Editing a minibinder against tRNA pseudouridine synthase B

The binder covers a surface of helices and loops on tRNA pseudouridine synthase B from Mycoplasmoides gallisepticum, where exposed hydrophobic side chains lie among lysines, arginines and asparagines. Every structure and binding change described here comes from computer prediction, not laboratory measurement.

Target sequence: MDFNNKIVIIDKPKNISSAFCLNLFKKRFNIKKAGHNGTLDPLASGVLVVATNKRTKELSQLNQDDKQYLVKLKFNTHTDSYDRLGKVIRTTNYVPEIKQLNDYLTSLDNHSFYQLPPNFSALKVNGVRAYQLARKAVDFELEKRPTTIYKAKLISYYDDYAEILLDVKKGFYVRSFVVDLASQFNTTAMMVDLVRTRSGQYSLKDVIDYQFNK

Starting binder, 89 residues: MSEEMKKRIEEQVEELVEELKDELTGISEERMRELIRNSLEEYAEGVKSLISIEFLAFLTNQPEKAVNKAQFAMAEKLEKLGLFKLEEE

Co-folded model of the target and the binder:
Amino acid sequence: MDFNNKIVIIDKPKNISSAFCLNLFKKRFNIKKAGHNGTLDPLASGVLVVATNKRTKELSQLNQDDKQYLVKLKFNTHTDSYDRLGKVIRTTNYVPEIKQLNDYLTSLDNHSFYQLPPNFSALKVNGVRAYQLARKAVDFELEKRPTTIYKAKLISYYDDYAEILLDVKKGFYVRSFVVDLASQFNTTAMMVDLVRTRSGQYSLKDVIDYQFNK
Amino acid sequence: MSEEMKKRIEEQVEELVEELKDELTGISEERMRELIRNSLEEYAEGVKSLISIEFLAFLTNQPEKAVNKAQFAMAEKLEKLGLFKLEEE
Repeated sequence: MDFNNKIVIIDKPKNISSAFCLNLFKKRFNIKKAGHNGTLDPLASGVLVVATNKRTKELSQLNQDDKQYLVKLKFNTHTDSYDRLGKVIRTTNYVPEIKQLNDYLTSLDNHSFYQLPPNFSALKVNGVRAYQLARKAVDFELEKRPTTIYKAKLISYYDDYAEILLDVKKGFYVRSFVVDLASQFNTTAMMVDLVRTRSGQYSLKDVIDYQFNK
Repeated sequence: MSEEMKKRIEEQVEELVEELKDELTGISEERMRELIRNSLEEYAEGVKSLISIEFLAFLTNQPEKAVNKAQFAMAEKLEKLGLFKLEEE
């Protein structure tokens, strides 16, 4: 298989960084130069759009693509990273009724707003990565950024778990969405799983037949 | 998991601790050994994640270069155990 000078759709496995996944891909297929269309959190799996060699000049356009995510959240736990990898800092004891949750999610169709990114992010504050400052408990402020939810659909709801399919603008922070959603119901939640199911025109149907974690 | 595989895993755990102890900070050797062992054992039992959730949570506090080195070191040991391939023919 020769992936030189191509757009390659990879199914990133869970629990590795996007950088490691890309480096592993480059090593396994003898690729000198490659980049991807937008970082997935290490916890996340799913579509990673890779451009190789001459095609890397297309990455700026590919980075502009809207995304689709399937997120699994757990109510009643809030962590410093907003996901299951973080330290628990608060718990609550309320799970919203399914109708209330559905009605709220439906109200988000084509909803534009300003989103506060999570403190545990790769964004820089005065030259230092936000996640590094957050781990040191250093006070800092992130600016809200404009974004859009095109569609939010409840896929499953059982016990204190919900799965939500999200069609969103580029640069959307699913972890922040989970925390903000719970806040609407005066409770807490954390992200427990995330799958990027689509980036622009590319979906899980387009991924190469290759197992990176075997 | 067979006793033979458990023994082989322990050998790789000791090697990984020696390789990573100067690369990772804020962790005792005993805790590092535990995180590595659990990750290798989970992979050998079919979870197919190079790094356990607990080890990944610790790694979020480390520099990106150290995280990448740790992930490659784990992959190399899984390859020695016959469970993972770093390169394709």

Each step edits the running best, initially the starting binder, and its edits carry forward only if the result is predicted to bind more tightly.

Problem 1. What follows from p.Phe72Leu, in the binder's helix 4?

Solution. The design is predicted to bind more weakly. Phe72 rests against target Phe20 and Asn23, and with leucine the binder cannot be placed reliably. The smaller side chain probably fails to replace the contact between aromatic rings.

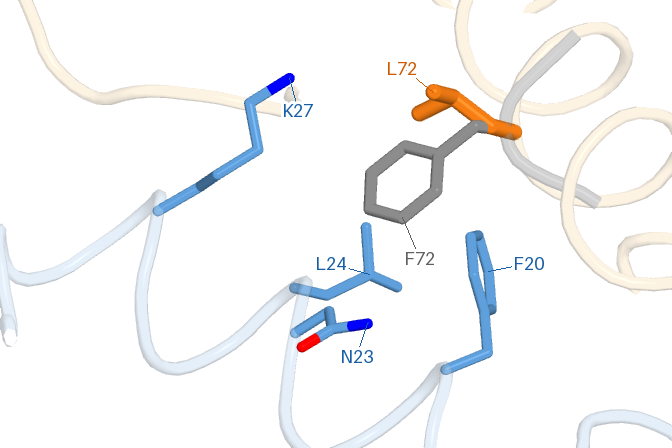
The edit p.Phe72Leu, old side chain gray and new orange, with target Phe20, Asn23, Leu24 and Lys27 in blue. Only one of the repeated predictions is pictured each time, with dashes for its possible hydrogen bonds; only those that persist from model to model count as bonds in the text.

Problem 2. How does p.Asn68Asp, also in helix 4, fare?

Solution. Predicted binding is about the same. Both side chains only graze target Phe20 and Asn23, which may explain why the charge is tolerated here. Elsewhere, hydrogen bonds are both gained and lost.

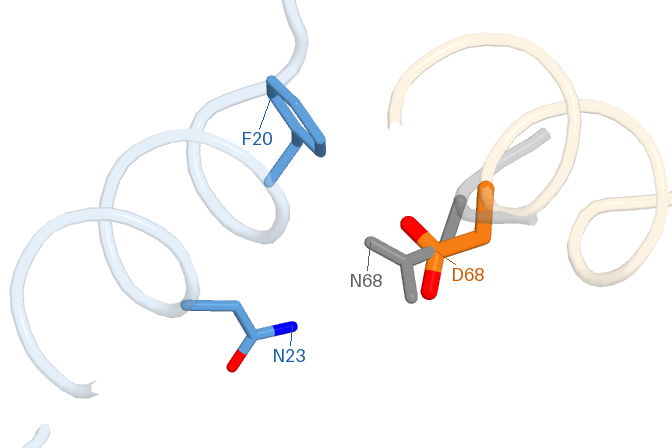
The edit p.Asn68Asp beside target Phe20 and Asn23.

Problem 3. What do p.Phe84Tyr and p.Glu87Asp do together in the binder's C-terminal loop?

Solution. The design is predicted to bind about as tightly. Originally Phe84 contacts target Leu24, Arg28, Asn213 and Lys214, while binder Glu87 forms a salt bridge with target Lys27. Both edits are conservative, but the new complex is too uncertain to show whether those contacts survive.

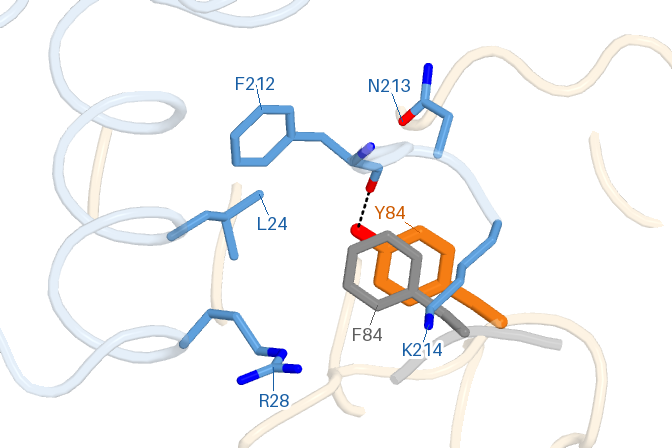
The edit p.Phe84Tyr with target Leu24, Arg28, Asn213 and Lys214.

Problem 4. What is the effect of p.Leu50Val, in the loop before helix 3?

Solution. This variant is predicted to bind more weakly. Leu50 lies against target Ile16 and Phe20. The shorter valine may not reach this hydrophobic patch, though there is no dependable structure to confirm it.

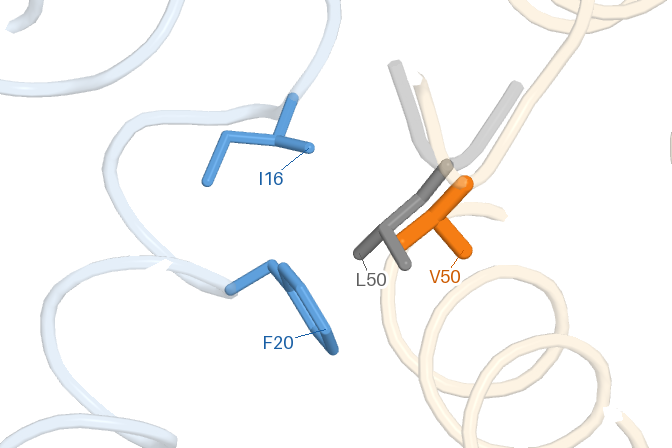
The edit p.Leu50Val near target Ile16 and Phe20.

Problem 5. How does helix 3 take p.Ala57Phe?

Solution. The binder is predicted to bind more weakly. Ala57 sits against target Leu85, and phenylalanine leaves the docking uncertain. A ring plausibly crowds a space that suits a methyl group.

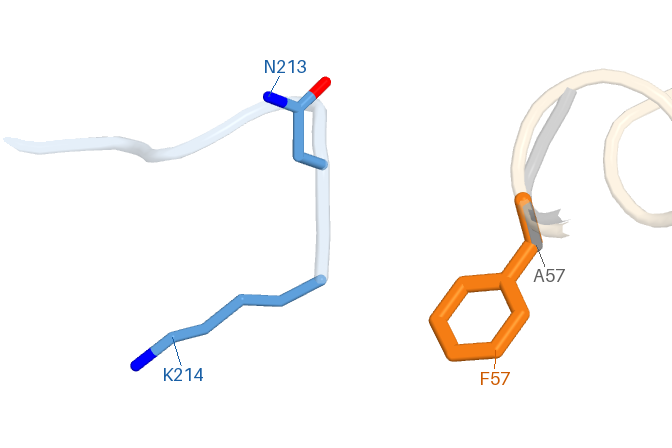
The edit p.Ala57Phe, old binder overlaid on the new pose, with target Asn213 and Lys214.

Problem 6. What happens with p.Glu87Trp in the C-terminal loop?

Solution. Predicted binding hardly changes. Tryptophan gives up the salt bridge to target Lys27 but still leans against that residue, suggesting that the charge pair is dispensable.

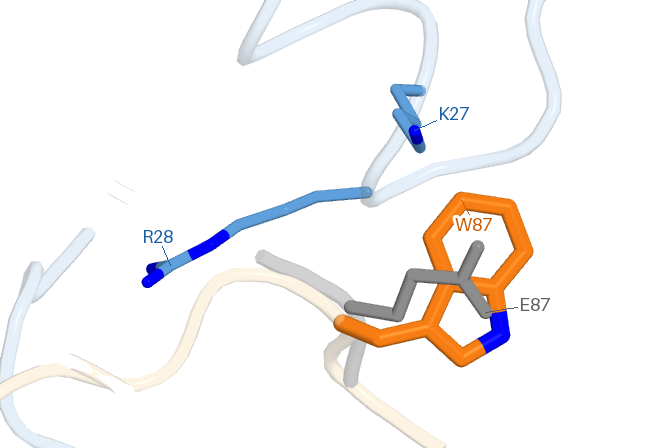
The edit p.Glu87Trp beside target Lys27 and Arg28.

Problem 7. What does p.Ile51Glu do in the loop before helix 3?

Solution. Weaker binding is predicted. Ile51 only brushes target Asn15, and the glutamate variant has no trustworthy placement. So slight a contact does not explain the loss.

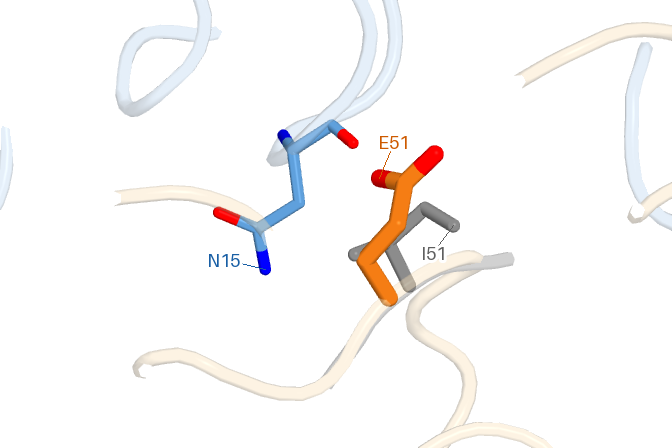
The edit p.Ile51Glu next to target Asn15.

Problem 8. How do p.Thr60Ala in helix 3 and p.Asn68Asp in helix 4 fare together?

Solution. The design is predicted to bind more weakly, and its pose is unresolved. Thr60 lightly touches target Leu85, Tyr131 and Arg135. Since p.Asn68Asp alone is neutral in step 2, the loss probably comes from trimming threonine or from the combination.

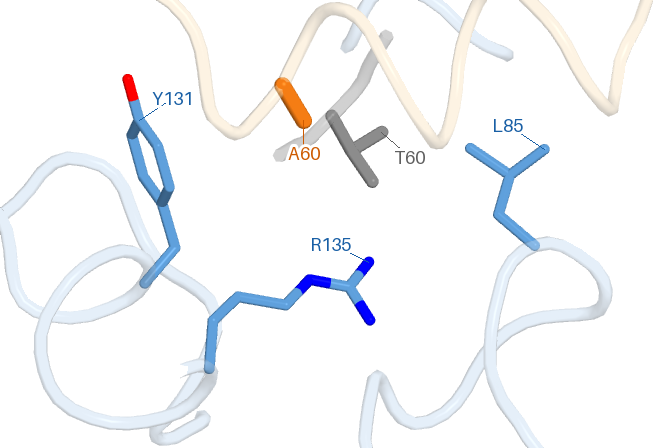
The edit p.Thr60Ala with target Leu85, Tyr131 and Arg135.

Problem 9. What follows from p.Lys85Tyr in the C-terminal loop?

Solution. This binder is predicted to bind more weakly. Binder Lys85 uses its backbone to hydrogen-bond with target Arg28 and Lys214. Tyrosine could in principle do the same, and without a reliable new structure the cause stays open.

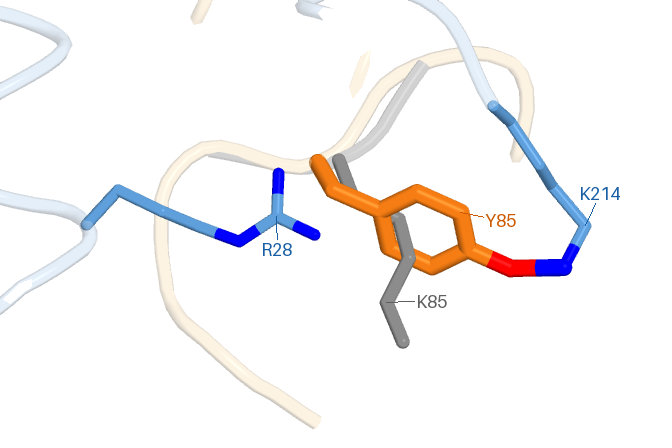
The edit p.Lys85Tyr near target Arg28 and Lys214.

Problem 10. What about p.Phe84Lys, one position earlier?

Solution. Predicted binding stays level. Lysine keeps none of phenylalanine's packing against target Leu24, Arg28, Asn213 and Lys214. The binder shifts, bringing its Tyr43 against target Asn213 and its Lys48 against target Lys214, which may compensate.

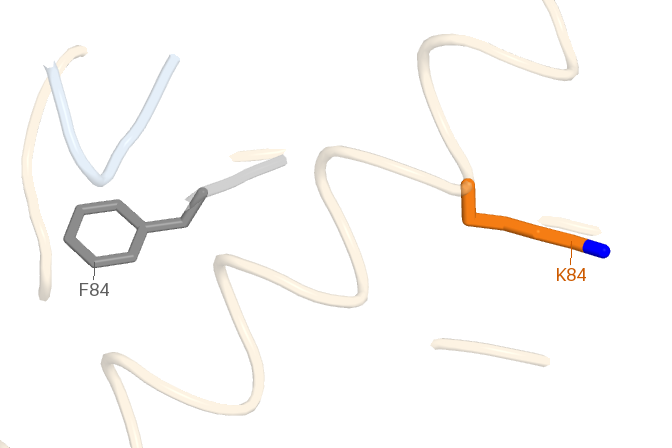
The edit p.Phe84Lys, old binder overlaid on the new pose, with no target residue near enough to draw.

Problem 11. How does the same loop respond to p.Leu86Trp?

Solution. The variant is predicted to bind more weakly. Leu86 skims target Leu24, Lys27 and Arg28. The bulky indole may be hard to accommodate there, although its position cannot be modelled with confidence.

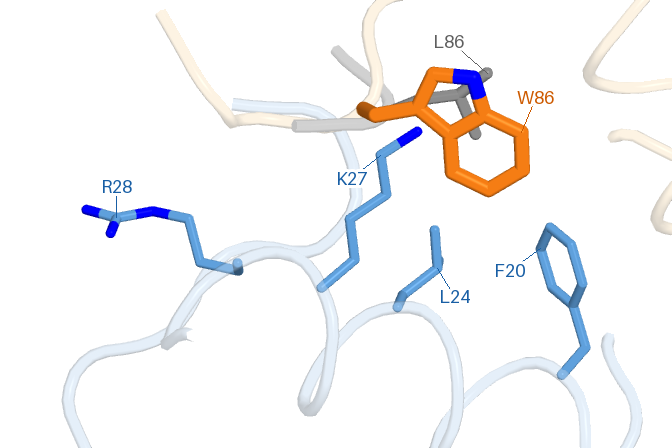
The edit p.Leu86Trp with target Phe20, Leu24, Lys27 and Arg28.

Problem 12. What is the effect of p.Leu56Tyr in helix 3?

Solution. The design is predicted to bind more tightly and becomes the running best. Like leucine, tyrosine contacts target Asn15, Pro42 and Leu85, and a broad ring with a polar tip may suit this mixed surface better. The binder also moves. Its Lys48 trades a hydrogen bond to target Asn213 for a salt bridge with target Asp11 and a backbone hydrogen bond with target Lys14, while its Leu50 leaves target Phe20.

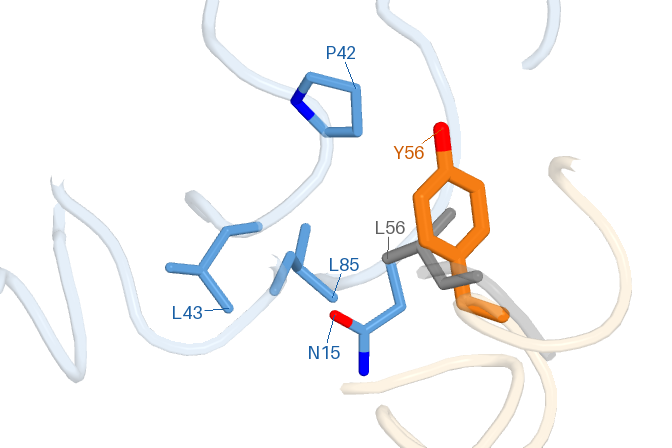
The edit p.Leu56Tyr among target Asn15, Pro42, Leu43 and Leu85.

Problem 13. What do p.Ile51Val, before helix 3, and p.Thr60Ser, within it, do together?

Solution. The result is predicted to bind more weakly. Ile51 now rests on target Asn15 and hydrogen-bonds to it through the backbone, whereas binder Thr60 has no lasting contact. Each edit removes a methyl group, but the new pose is uncertain and neither can be singled out.

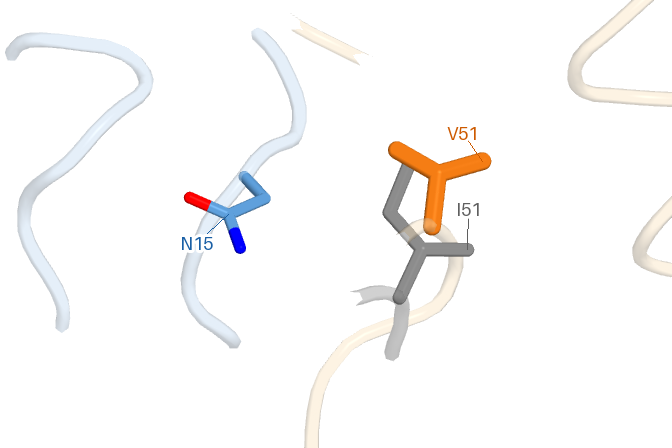
The edit p.Ile51Val beside target Asn15.

Problem 14. How does p.Asn68Asp in helix 4 fare now that the binder carries Tyr56?

Solution. It is predicted to bind far more weakly, with no settled placement. Asn68 only grazes target Phe20, which does not explain so large a loss. The contrast with step 2 suggests that tolerance for this charge depends on the rest of the binder and how it sits.

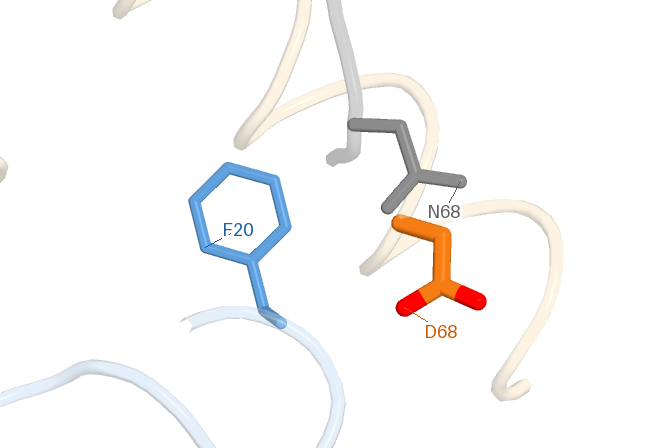
The edit p.Asn68Asp next to target Phe20.

Problem 15. What happens when the loop edits p.Ile51Val and p.Glu87Gln are combined?

Solution. The design is predicted to bind far more tightly, and both edits join the running best. Val51 keeps the backbone hydrogen bond to target Asn15 but loses the packing. Gln87 drops the salt bridge and merely brushes target Lys27, Arg28 and Asn30. Binder Ser49 and Gln71 gain hydrogen bonds to the backbone of target Lys14 and Asn15 respectively, and binder Asn68 settles on target Phe20, while binder Lys48 loses its bonds to target Asp11 and Lys14. This rearrangement may underlie the gain, but neither edit is tested alone.

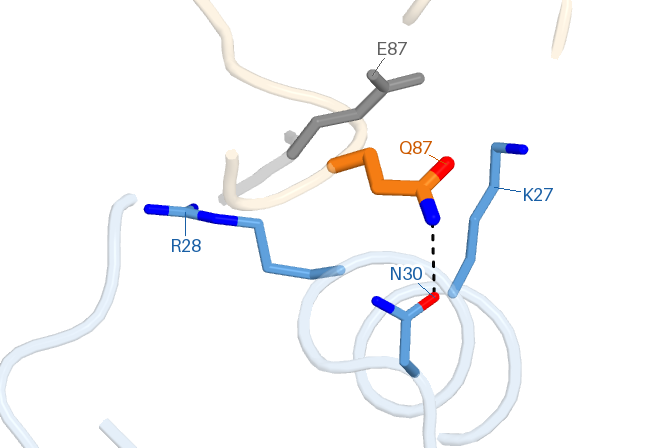
The edit p.Glu87Gln with target Lys27, Arg28 and Asn30.

Problem 16. What does p.Lys85Trp do in the C-terminal loop?

Solution. Predicted binding is much the same, so lysine stays. Binder Lys85 now lies against the like-charged target Arg28, and its backbone hydrogen-bonds to target Gln211. Tryptophan instead meets target Leu24, Phe25, Arg28 and Phe29. The pose shifts and binder Ser49 and Gln71 lose their new hydrogen bonds, perhaps cancelling the benefit of that packing.

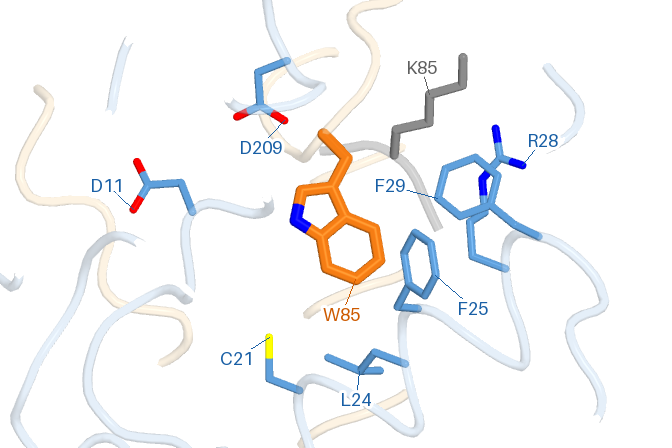
The edit p.Lys85Trp, old binder overlaid on the new pose, with target Leu24, Phe25, Arg28 and Phe29.

Problem 17. How does helix 3 take p.Thr60His?

Solution. The binder is predicted to bind slightly more tightly and becomes the running best. Threonine scarcely reaches target Arg135, whereas histidine hydrogen-bonds to it through the binder backbone and rests on target Leu85. The ring's longer reach may help, though binder Ile53 loses its own contact with target Leu85.

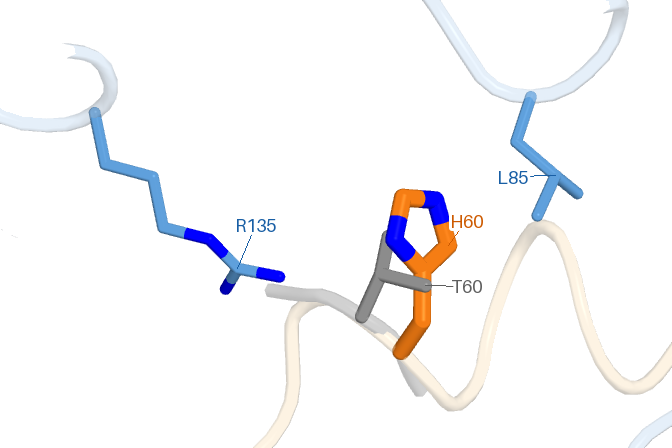
The edit p.Thr60His near target Leu85 and Arg135.

Problem 18. What follows from the loop edit p.Lys85Tyr on this running best?

Solution. The design is predicted to bind far more weakly. Tyrosine lies against target Tyr210 and Gln211, giving up lysine's contact with target Arg28 and its backbone hydrogen bond. In the shifted pose, binder Tyr56 leaves target Leu85 and binder Asn68 leaves target Phe20. These distant losses may be responsible, since the tolerated tryptophan argues against bulk or lost charge alone.

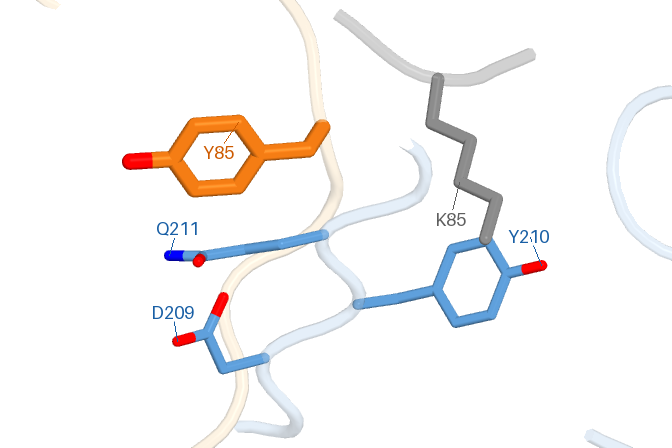
The edit p.Lys85Tyr, old binder overlaid on the new pose, with target Asp209, Tyr210 and Gln211.

Problem 19. What is the effect of p.Ile53Ser in helix 3?

Solution. It is predicted to bind about as tightly, so isoleucine stays. Packing against target Arg84 gives way to a hydrogen bond with target Asn15, apparently an even trade.

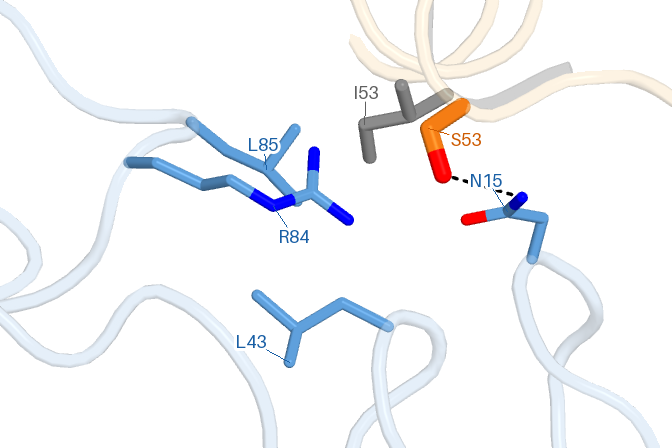
The edit p.Ile53Ser with target Asn15, Leu43, Arg84 and Leu85.

The overall best design, from step 17, carries p.Ile51Val, p.Leu56Tyr, p.Thr60His and p.Glu87Gln. It is predicted to bind far more tightly than the start, with a confidently modelled interface.

Final sequence: MSEEMKKRIEEQVEELVEELKDELTGISEERMRELIRNSLEEYAEGVKSLVSIEFYAFLHNQPEKAVNKAQFAMAEKLEKLGLFKLQEE

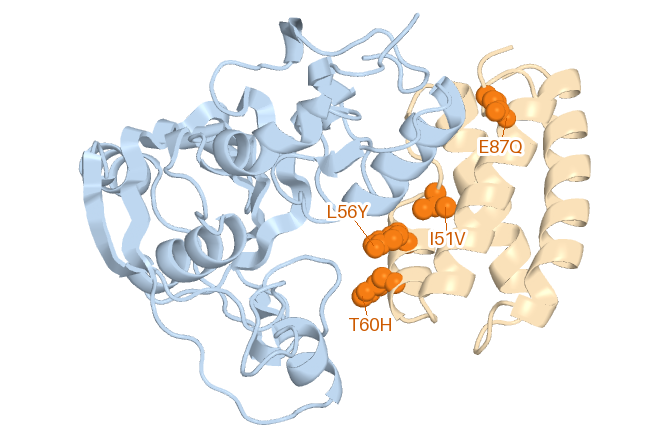
The whole final complex, target pale blue and binder pale orange, with side chains that differ from the start as orange spheres.

The predictions favor a binder that lays rings on two target patches. Binder Tyr56 covers target Asn15, Pro42 and Leu85, with modest help from binder His60 at target Leu85 and Arg135. Binder Phe72, supported by the neutral amides Asn68 and Gln71, covers target Phe20. Between these patches, binder Ser49, Val51 and Gln71 make hydrogen bonds with target Lys14 and Asn15, and at the edge binder Lys85 and Glu88 engage target Arg28.

Within the binder, the predictions also favor Val51 paired with Gln87, while the ring at 84 and the salt bridge at 87 appear dispensable. In the backgrounds tried, they argue against shrinking Leu50 or Phe72, placing large rings at 57 or 86, putting tyrosine at 85, and adding negative charge at 51 or, once Tyr56 is present, at 68.